The target is an rRNA adenine N(6)-methyltransferase from a flowering plant, or possibly one domain of it. Its binding site is an exposed β-strand edge beside a largely hydrophobic helical surface.

Target sequence: MVNLINSLFQDEAALRLANASIQTPEYRPINVFVNFYSEPEYKFKVERANFFPQPTVDGGVIRFKIKDAGEYPPVSSNKSFFSMVNSAFNGKRKMLRKSLQHLYSSADIEAALTNIGLPPTARPSELMMDDFVRLHNYLGNV

Starting 63-residue minibinder: MPIRPLISLLVDFAKEQEAETITINGQEYEVDDVEDTVDAVLNAEGFDEDSNELIVVIQPRRR

This is the structural model for those sequences.
């Protein structure tokens, strides 16, 4: 049996790790990275009544299915990929062509986004993990 | 296996959430220094580095 925790923020934190959808404020670099290494799954809520003393919020349990080394998305460099994703979310409201311009020209970013089927004005919240992989790999070839 | 980088991400996340502890595969760890916590998880008795599964519970500060 997994150990279960109750706290004001635990269930919300568990939901953010496992279930944050693209195009939501909850979608952050951690979601891209966790999906790169694993398949996270929110398993169940532990109701607050199961704890003593009883907390004000319920707890949450997450299972991570870890990918084998050969199952990783094919990126040329993990360090480069993670740096790009972190940069993409820096300045949260910026378009990728602006947030990544210290790594690649805006024209190259726009061309890469178009090539992978996304708007040249895309923001990081519009990209799934696989989209970031394709973006990174295209930009590594320019 | 990529288990160390994933554990590192989870411990960092717990620290960012101001959690005092993180529970991984039924064992509770204090979240102070990220690298020390990661080492404690990987060196825990019964930890299976070949497992394809982690069960994680994240707990904010109790106070």
């Amino acid at each position: 049996m997994v150990n279960l925790i109750n706290s004001l923020f635990q269930d919300e934190a568990a939901l953010r790790l496992a279930n944050a959808s693209i195009q939501t404020p909850e979608y952050r670099p951690i979601n891209v990275f966790v999906n790169f290494y694993s398949e996270p799954e929110y398993k169940f809520k532990v109701e607050r009544a199961n704890f003593f003393p009883q907390p004000t919020v319920d707890g949450g349990v997450i299972r991570f299915k870890i990918k084998d080394a050969g199952e990783y998305p094919p990126v040329s460099s993990n360090k480069s990929f993670f740096s790009m994703v972190n940069s993409a979310f820096n300045g949260k409201r910026k378009m990728l062509r602006k947030s990544l311009q210290h790594l690649y020209s805006s024209a190259d970013i726009e061309a890469a986004l178009t090539n992978i089927g996304l708007p040249p004005t895309a923001r990081p919240s519009e990209l799934m993990m696989d989209d970031f992989v394709r973006l990174h790999n295209y930009l590594g070839n320019v | 296996m990529p288990i160390r980088p994933l554990i590192s991400l989870l411990v960092d996340f717990a620290k960012e959430q101001e959690a005092e502890t993180i529970t991984i595969n039924g064992q509770e760890y204090e979240v102070d220094d990220v690298e020390d916590t990661v080492d404690a998880v990987l060196n825990a008795e019964g930890f299976d580095e070949d497992s394809n599964e982690l069960i994680v519970v994240i707990q904010p500060r109790r106070r």

The binder's third strand pairs with the target strand around Ile62 and Phe64, while its first helix rests against target Leu17, Ile30 and Tyr37. All structures and effects described here are a model's predictions, plausible but untested by experiment. Each variant makes substitutions in the current lead, initially the starting binder, and is compared with it.

Problem. True or false: leucine in place of Ile58, with valine in place of Pro60, strengthens predicted binding.

Solution. True, and this variant becomes the current lead. Ile58 only grazes the target, whereas Leu58 forms a backbone hydrogen bond with target Gly60. Position 60 trades contact with target Gln10 for Ala13. Unlike proline, valine has a backbone NH and suits a β-strand, so the pair probably extends the strand pairing.

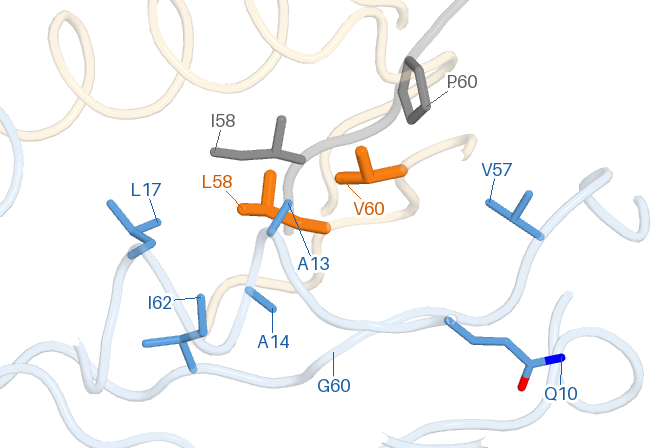
Leucine in place of Ile58 and valine in place of Pro60 near target Ala13 and Gly60, with old side chains gray, new ones orange and target residues blue. The close-ups each come from a single predicted structure, whose polar contacts are dashed; the text counts only contacts that most of the models share.

Problem. With leucine in place of Glu20 and isoleucine in place of Gln59, is the binder predicted to attach better?

Solution. No, it attaches less well in the model. Position 20 has no lasting target contact either way, and Ile59 gives up glutamine's light touch around target Val57. The binder shifts, losing the backbone hydrogen bond from its Asn52 to target Ile66 and the salt bridge from its Glu53 to target Arg63. Neither new hydrophobic side chain finds a partner.

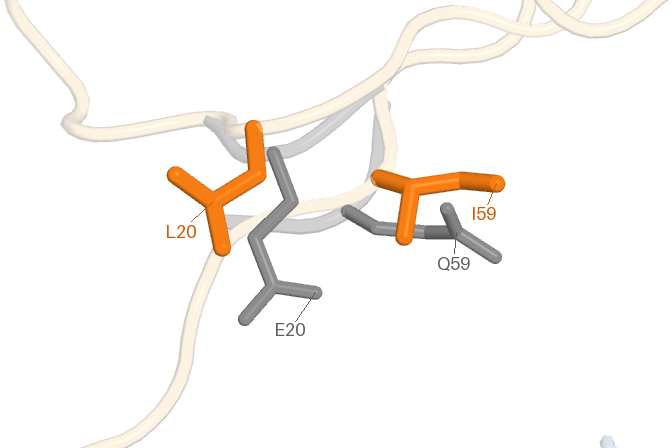
Leucine in place of Glu20 and isoleucine in place of Gln59, with the earlier binder overlaid and no target residue near enough to draw.

Problem. Does the variant with tyrosine in place of Phe13 and proline in place of Arg61 gain or lose predicted affinity?

Solution. It gains a great deal in the model and becomes the current lead. Tyr13 keeps the ring's packing against target Ala13, Leu17 and Ile30 and adds a hydrogen bond to the Ala13 backbone. Pro61, like the arginine, just brushes target Val57, though it may stiffen the strand's end. This variant alone cannot apportion the credit.

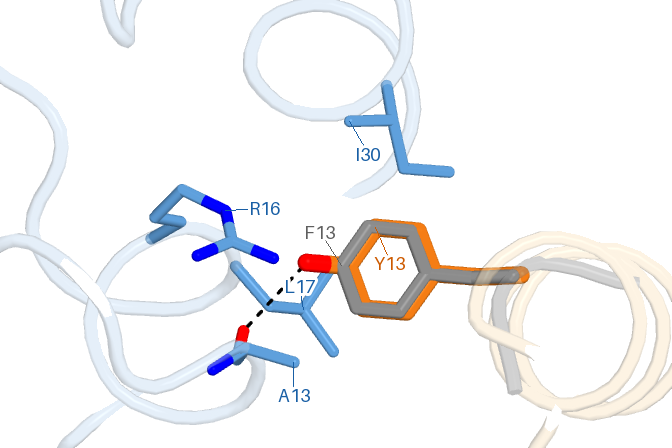
Tyrosine in place of Phe13, beside target Ala13, Leu17 and Ile30.

Problem. Would a variant with valine in place of Tyr13 and proline in place of Ile55 be expected to outcompete the current lead?

Solution. No, it is predicted to lose heavily. The binder adopts a different pose, in which Val13 still meets target Leu17 and Ile30 but no longer reaches Ala13. Position 55 loses its packing on target Arg63. A smaller helix side chain and a mid-strand proline could each be responsible.

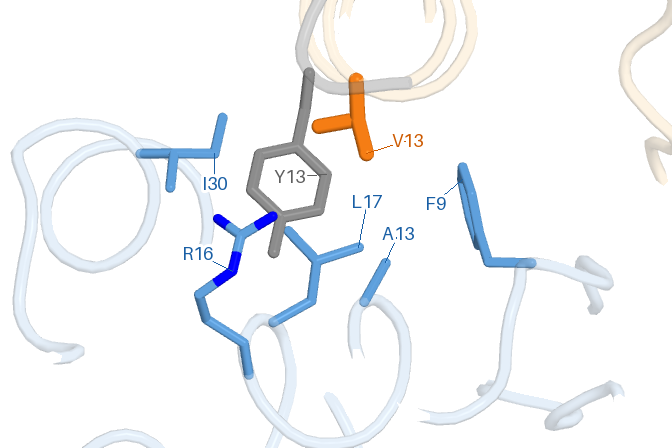
Valine in place of Tyr13, near target Phe9, Leu17 and Ile30.

Problem. True or false: arginine in place of Tyr13, with isoleucine in place of Ser51, strengthens predicted binding.

Solution. False; computed binding gets much weaker. Arg13 lies along target Leu17 and Ile30, but loses the hydrogen bond to Ala13 and brings its positive charge near target Arg28. Position 51 only skims target Ile66 before and after, so ring loss and repulsion are the likelier causes.

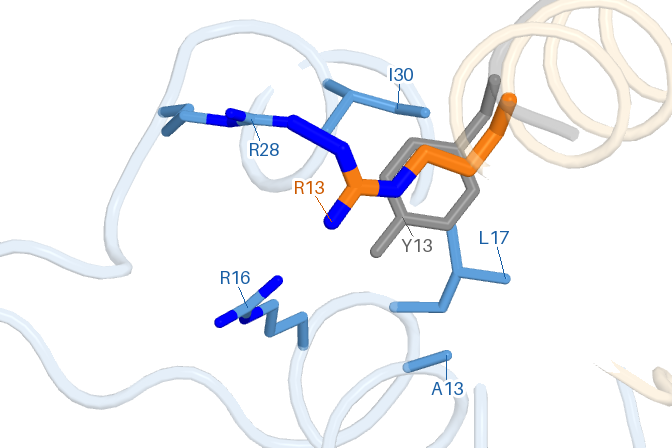
Arginine in place of Tyr13, near target Leu17, Arg28 and Ile30.

Problem. With isoleucine in place of Leu10, is the binder predicted to attach better?

Solution. Yes, it attaches better in the model, and the substitution joins the current lead. Both isomers pack against target Phe64, but the neighbors gain: binder Leu6 now reaches target Ser38 and Phe64, and binder Leu9 reaches target Val34. The altered branching seems to let the helix settle more snugly.

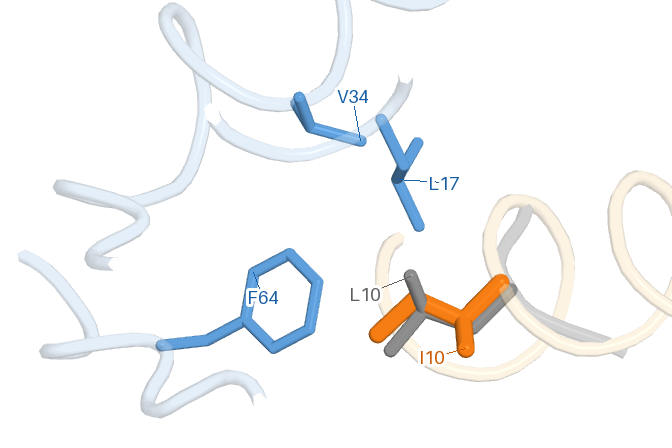
Isoleucine in place of Leu10, among target Leu17, Val34 and Phe64.

Problem. Does the variant with aspartate in place of Tyr13 and tryptophan in place of Arg62 gain or lose predicted affinity?

Solution. It loses a great deal in the model. Asp13 forms a salt bridge with target Arg28, but gives up Ala13 and Leu17. Trp62, in the binder's tail, rests on target Val57 and lacks the earlier backbone hydrogen bond to target Thr56. Complementary charge apparently cannot repay these combined losses.

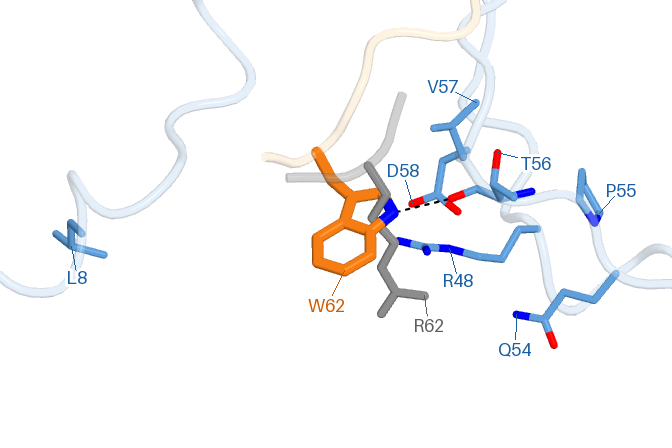
Tryptophan in place of Arg62, near target Thr56 and Val57.

Problem. Would a variant with tyrosine in place of Leu58 and histidine in place of Val60 be expected to outcompete the current lead?

Solution. No, it is predicted to lose badly. Tyr58 keeps the backbone bond to target Gly60 but moves from target Ala13 and Ala14 to Leu17 and Ile62. His60 hydrogen-bonds to target Gln10, giving up Ala13 and the backbone bond to target Asp58. The rings may be too bulky to fit between the paired strands and the target helix.

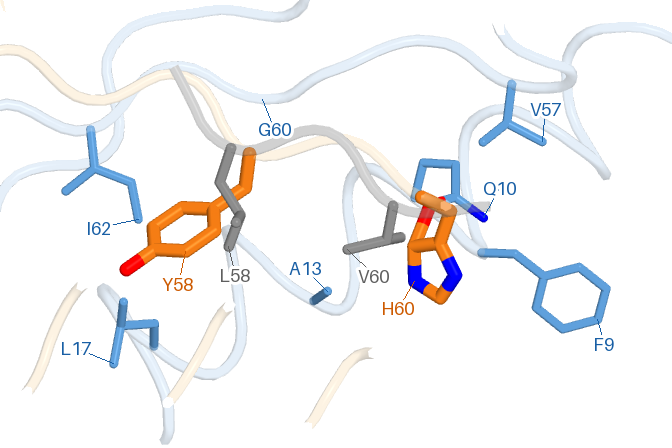
Tyrosine in place of Leu58 and histidine in place of Val60, near target Gln10, Leu17 and Ile62.

Problem. True or false: alanine in place of Glu53, with tryptophan in place of Pro61, strengthens predicted binding.

Solution. False; computed binding gets far weaker. Ala53 cannot keep the salt bridge to target Arg63. Trp61 finds target Gln10 and Phe51, but the binder shifts and loses backbone bonds to target Phe64 and Ile66. New packing at one end of the strand appears poor compensation for unpairing the other.

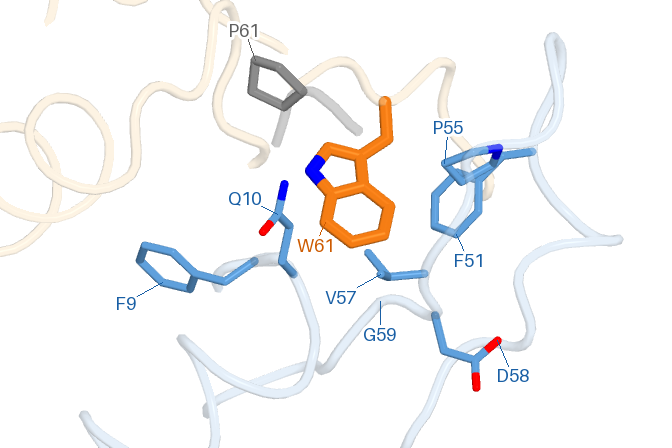
Tryptophan in place of Pro61, near target Gln10 and Phe51, with the earlier binder overlaid.

Problem. With methionine in place of Pro5, is the binder predicted to attach better?

Solution. No, it attaches about as before in the model, so proline stays. Either side chain rests on target Tyr37 early in the binder helix, while binder Leu9 loses touch with target Val34. The extra length seems to add nothing useful.

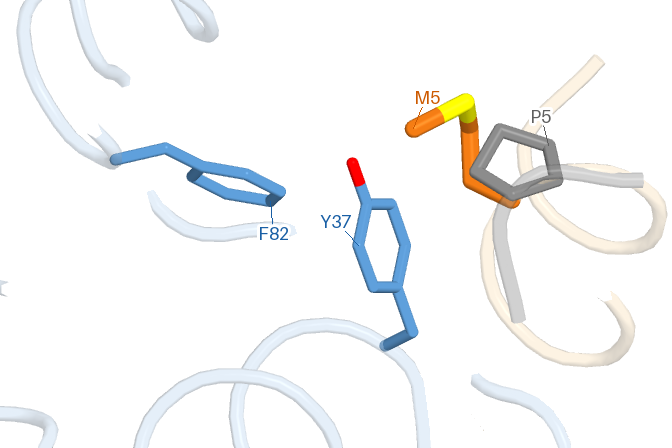
Methionine in place of Pro5, near target Tyr37 and Phe82.

Problem. Does the variant with isoleucine in place of Leu6 and glycine in place of Asn52 gain or lose predicted affinity?

Solution. It loses heavily in the model and docks differently. Ile6 keeps target Val34, Ser38 and Phe64 but leaves Tyr37. The Gly52 backbone bonds to target Asn3 and Leu4 instead of Ile66. Glycine's flexibility may loosen the entrance to the binder strand, though isoleucine's shape could also contribute.

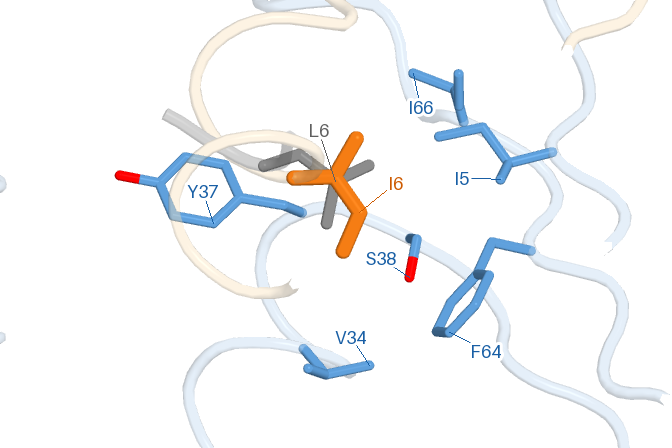
Isoleucine in place of Leu6, near target Val34, Tyr37 and Phe64.

Problem. Would a variant with phenylalanine in place of Ile10 be expected to outcompete the current lead?

Solution. No, it is predicted to lose by a wide margin. The ring keeps target Phe64 and adds Leu17, but binder Leu6 loses target Val34 and Phe64, and binder Leu9 also loses Val34. This lone substitution suggests that excess bulk here pries the neighbors away.

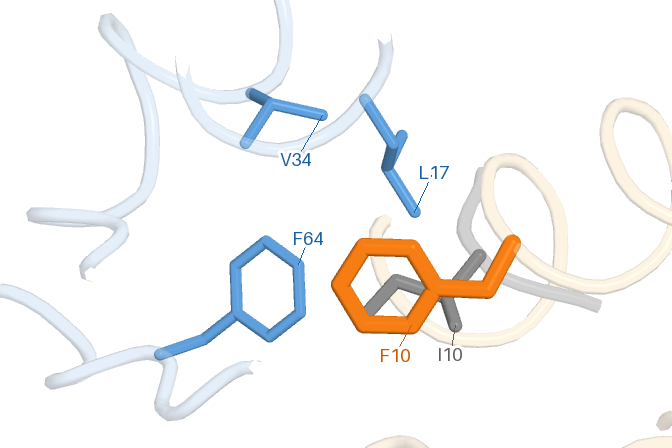
Phenylalanine in place of Ile10, among target Leu17, Val34 and Phe64.

Problem. True or false: glutamine in place of Leu58, with leucine in place of Pro61, strengthens predicted binding.

Solution. False; computed binding gets much weaker and the pose changes. Gln58 retains neither the packing on target Ala13 and Ala14 nor the backbone bond to Gly60, while Leu61 merely grazes target Phe51. A polar amide probably suits the alanine patch poorly, and losing proline's rigidity may also matter.

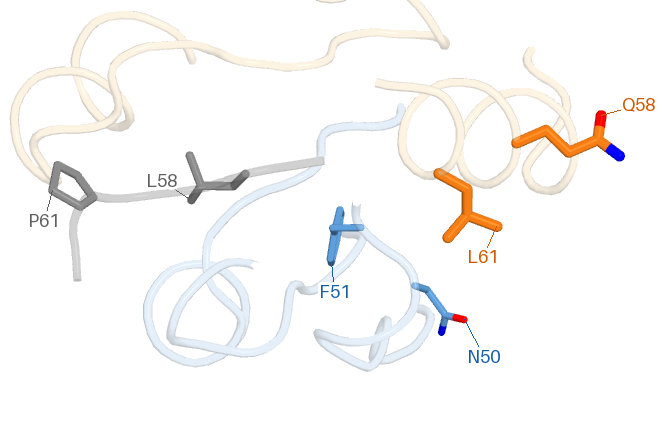
Glutamine in place of Leu58 and leucine in place of Pro61, with target Asn50 and Phe51 and the earlier binder overlaid.

Problem. With lysine in place of Leu6 and leucine in place of Ser51, is the binder predicted to attach better?

Solution. No, it attaches far less well in the model, which finds no reliable placement, so new contacts cannot be read. Leu6 normally nestles among target Val34, Tyr37, Ser38 and Phe64, whereas Ser51 is peripheral. The cost of burying a charge at position 6 is a plausible explanation.

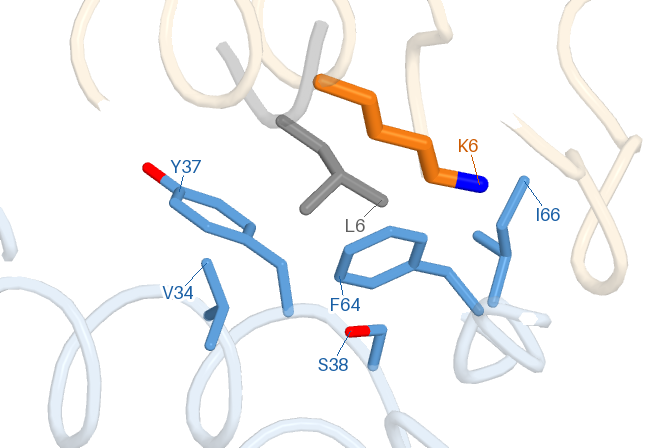
Lysine in place of Leu6, overlaid on the earlier pose near target Val34, Tyr37 and Phe64.

Problem. Does the variant with proline in place of Met1 and methionine in place of Leu6 gain or lose predicted affinity?

Solution. Neither; computed affinity is about the same, and the current lead stands. Met6 preserves leucine's contacts and adds target Ile66, on which Pro1 has a lighter hold than Met1. A flexible hydrophobic side chain seems acceptable at position 6, although opposing effects could be cancelling.

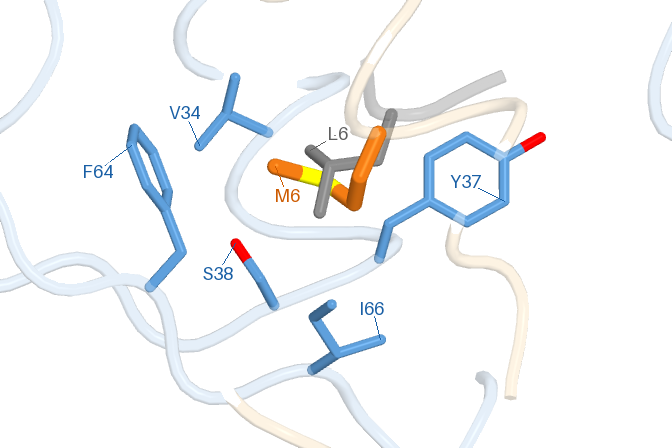
Methionine in place of Leu6, near target Tyr37, Phe64 and Ile66.

Problem. Would a variant with phenylalanine in place of Tyr13 be expected to outcompete the current lead?

Solution. Plausibly not; they are predicted to be evenly matched, and tyrosine stays. The hydrogen bond to target Ala13 disappears, but the ring still packs on target Ala13, Leu17 and Ile30. The hydroxyl thus looks dispensable, suggesting that Pro61 contributed much of the earlier gain, although that substitution is never tested alone.

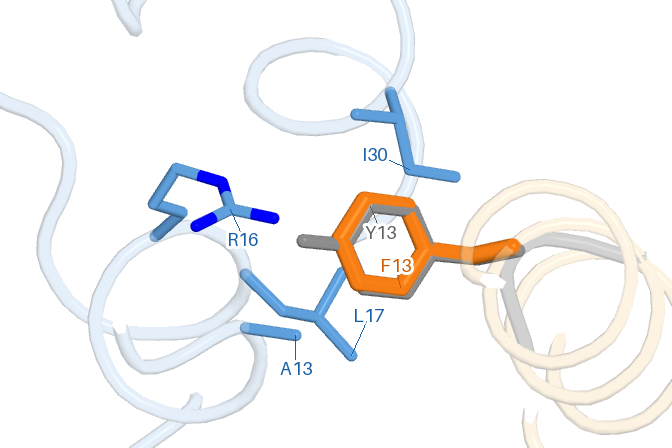
Phenylalanine in place of Tyr13, beside target Ala13, Leu17 and Ile30.

The best design overall carries Ile10, Tyr13, Leu58, Val60 and Pro61. It has a confidently modelled interface and is predicted to bind far better than the starting binder.

Final sequence: MPIRPLISLIVDYAKEQEAETITINGQEYEVDDVEDTVDAVLNAEGFDEDSNELIVVLQVPRR

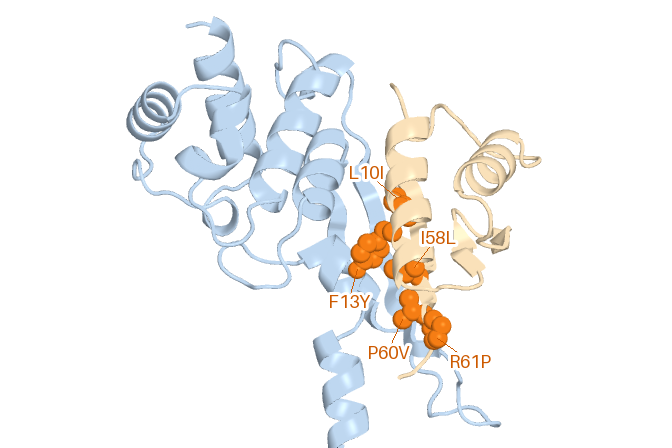
The final complex, with the target pale blue, the binder pale orange and side chains that differ from the start as orange spheres.

For this target, the predictions favor a binder strand with continuous backbone pairing, from binder Asn52 at target Ile66 to binder Arg62 at target Thr56. Along it, they favor keeping Glu53 opposite target Arg63, modest aliphatic side chains at 58 and 60 against target Ala13, and proline at 61. On the binder helix, they favor leucine or methionine at 6 near target Tyr37, isoleucine at 10 against target Phe64, and an aromatic ring at 13 over target Leu17 and Ile30.

The clearest thing to avoid is a bulky ring at binder position 10. Evidence from paired substitutions also counts against charge at 6 or 13, a small side chain at 13, glycine at 52, proline at 55, and polar or bulky replacements at 58 and 60.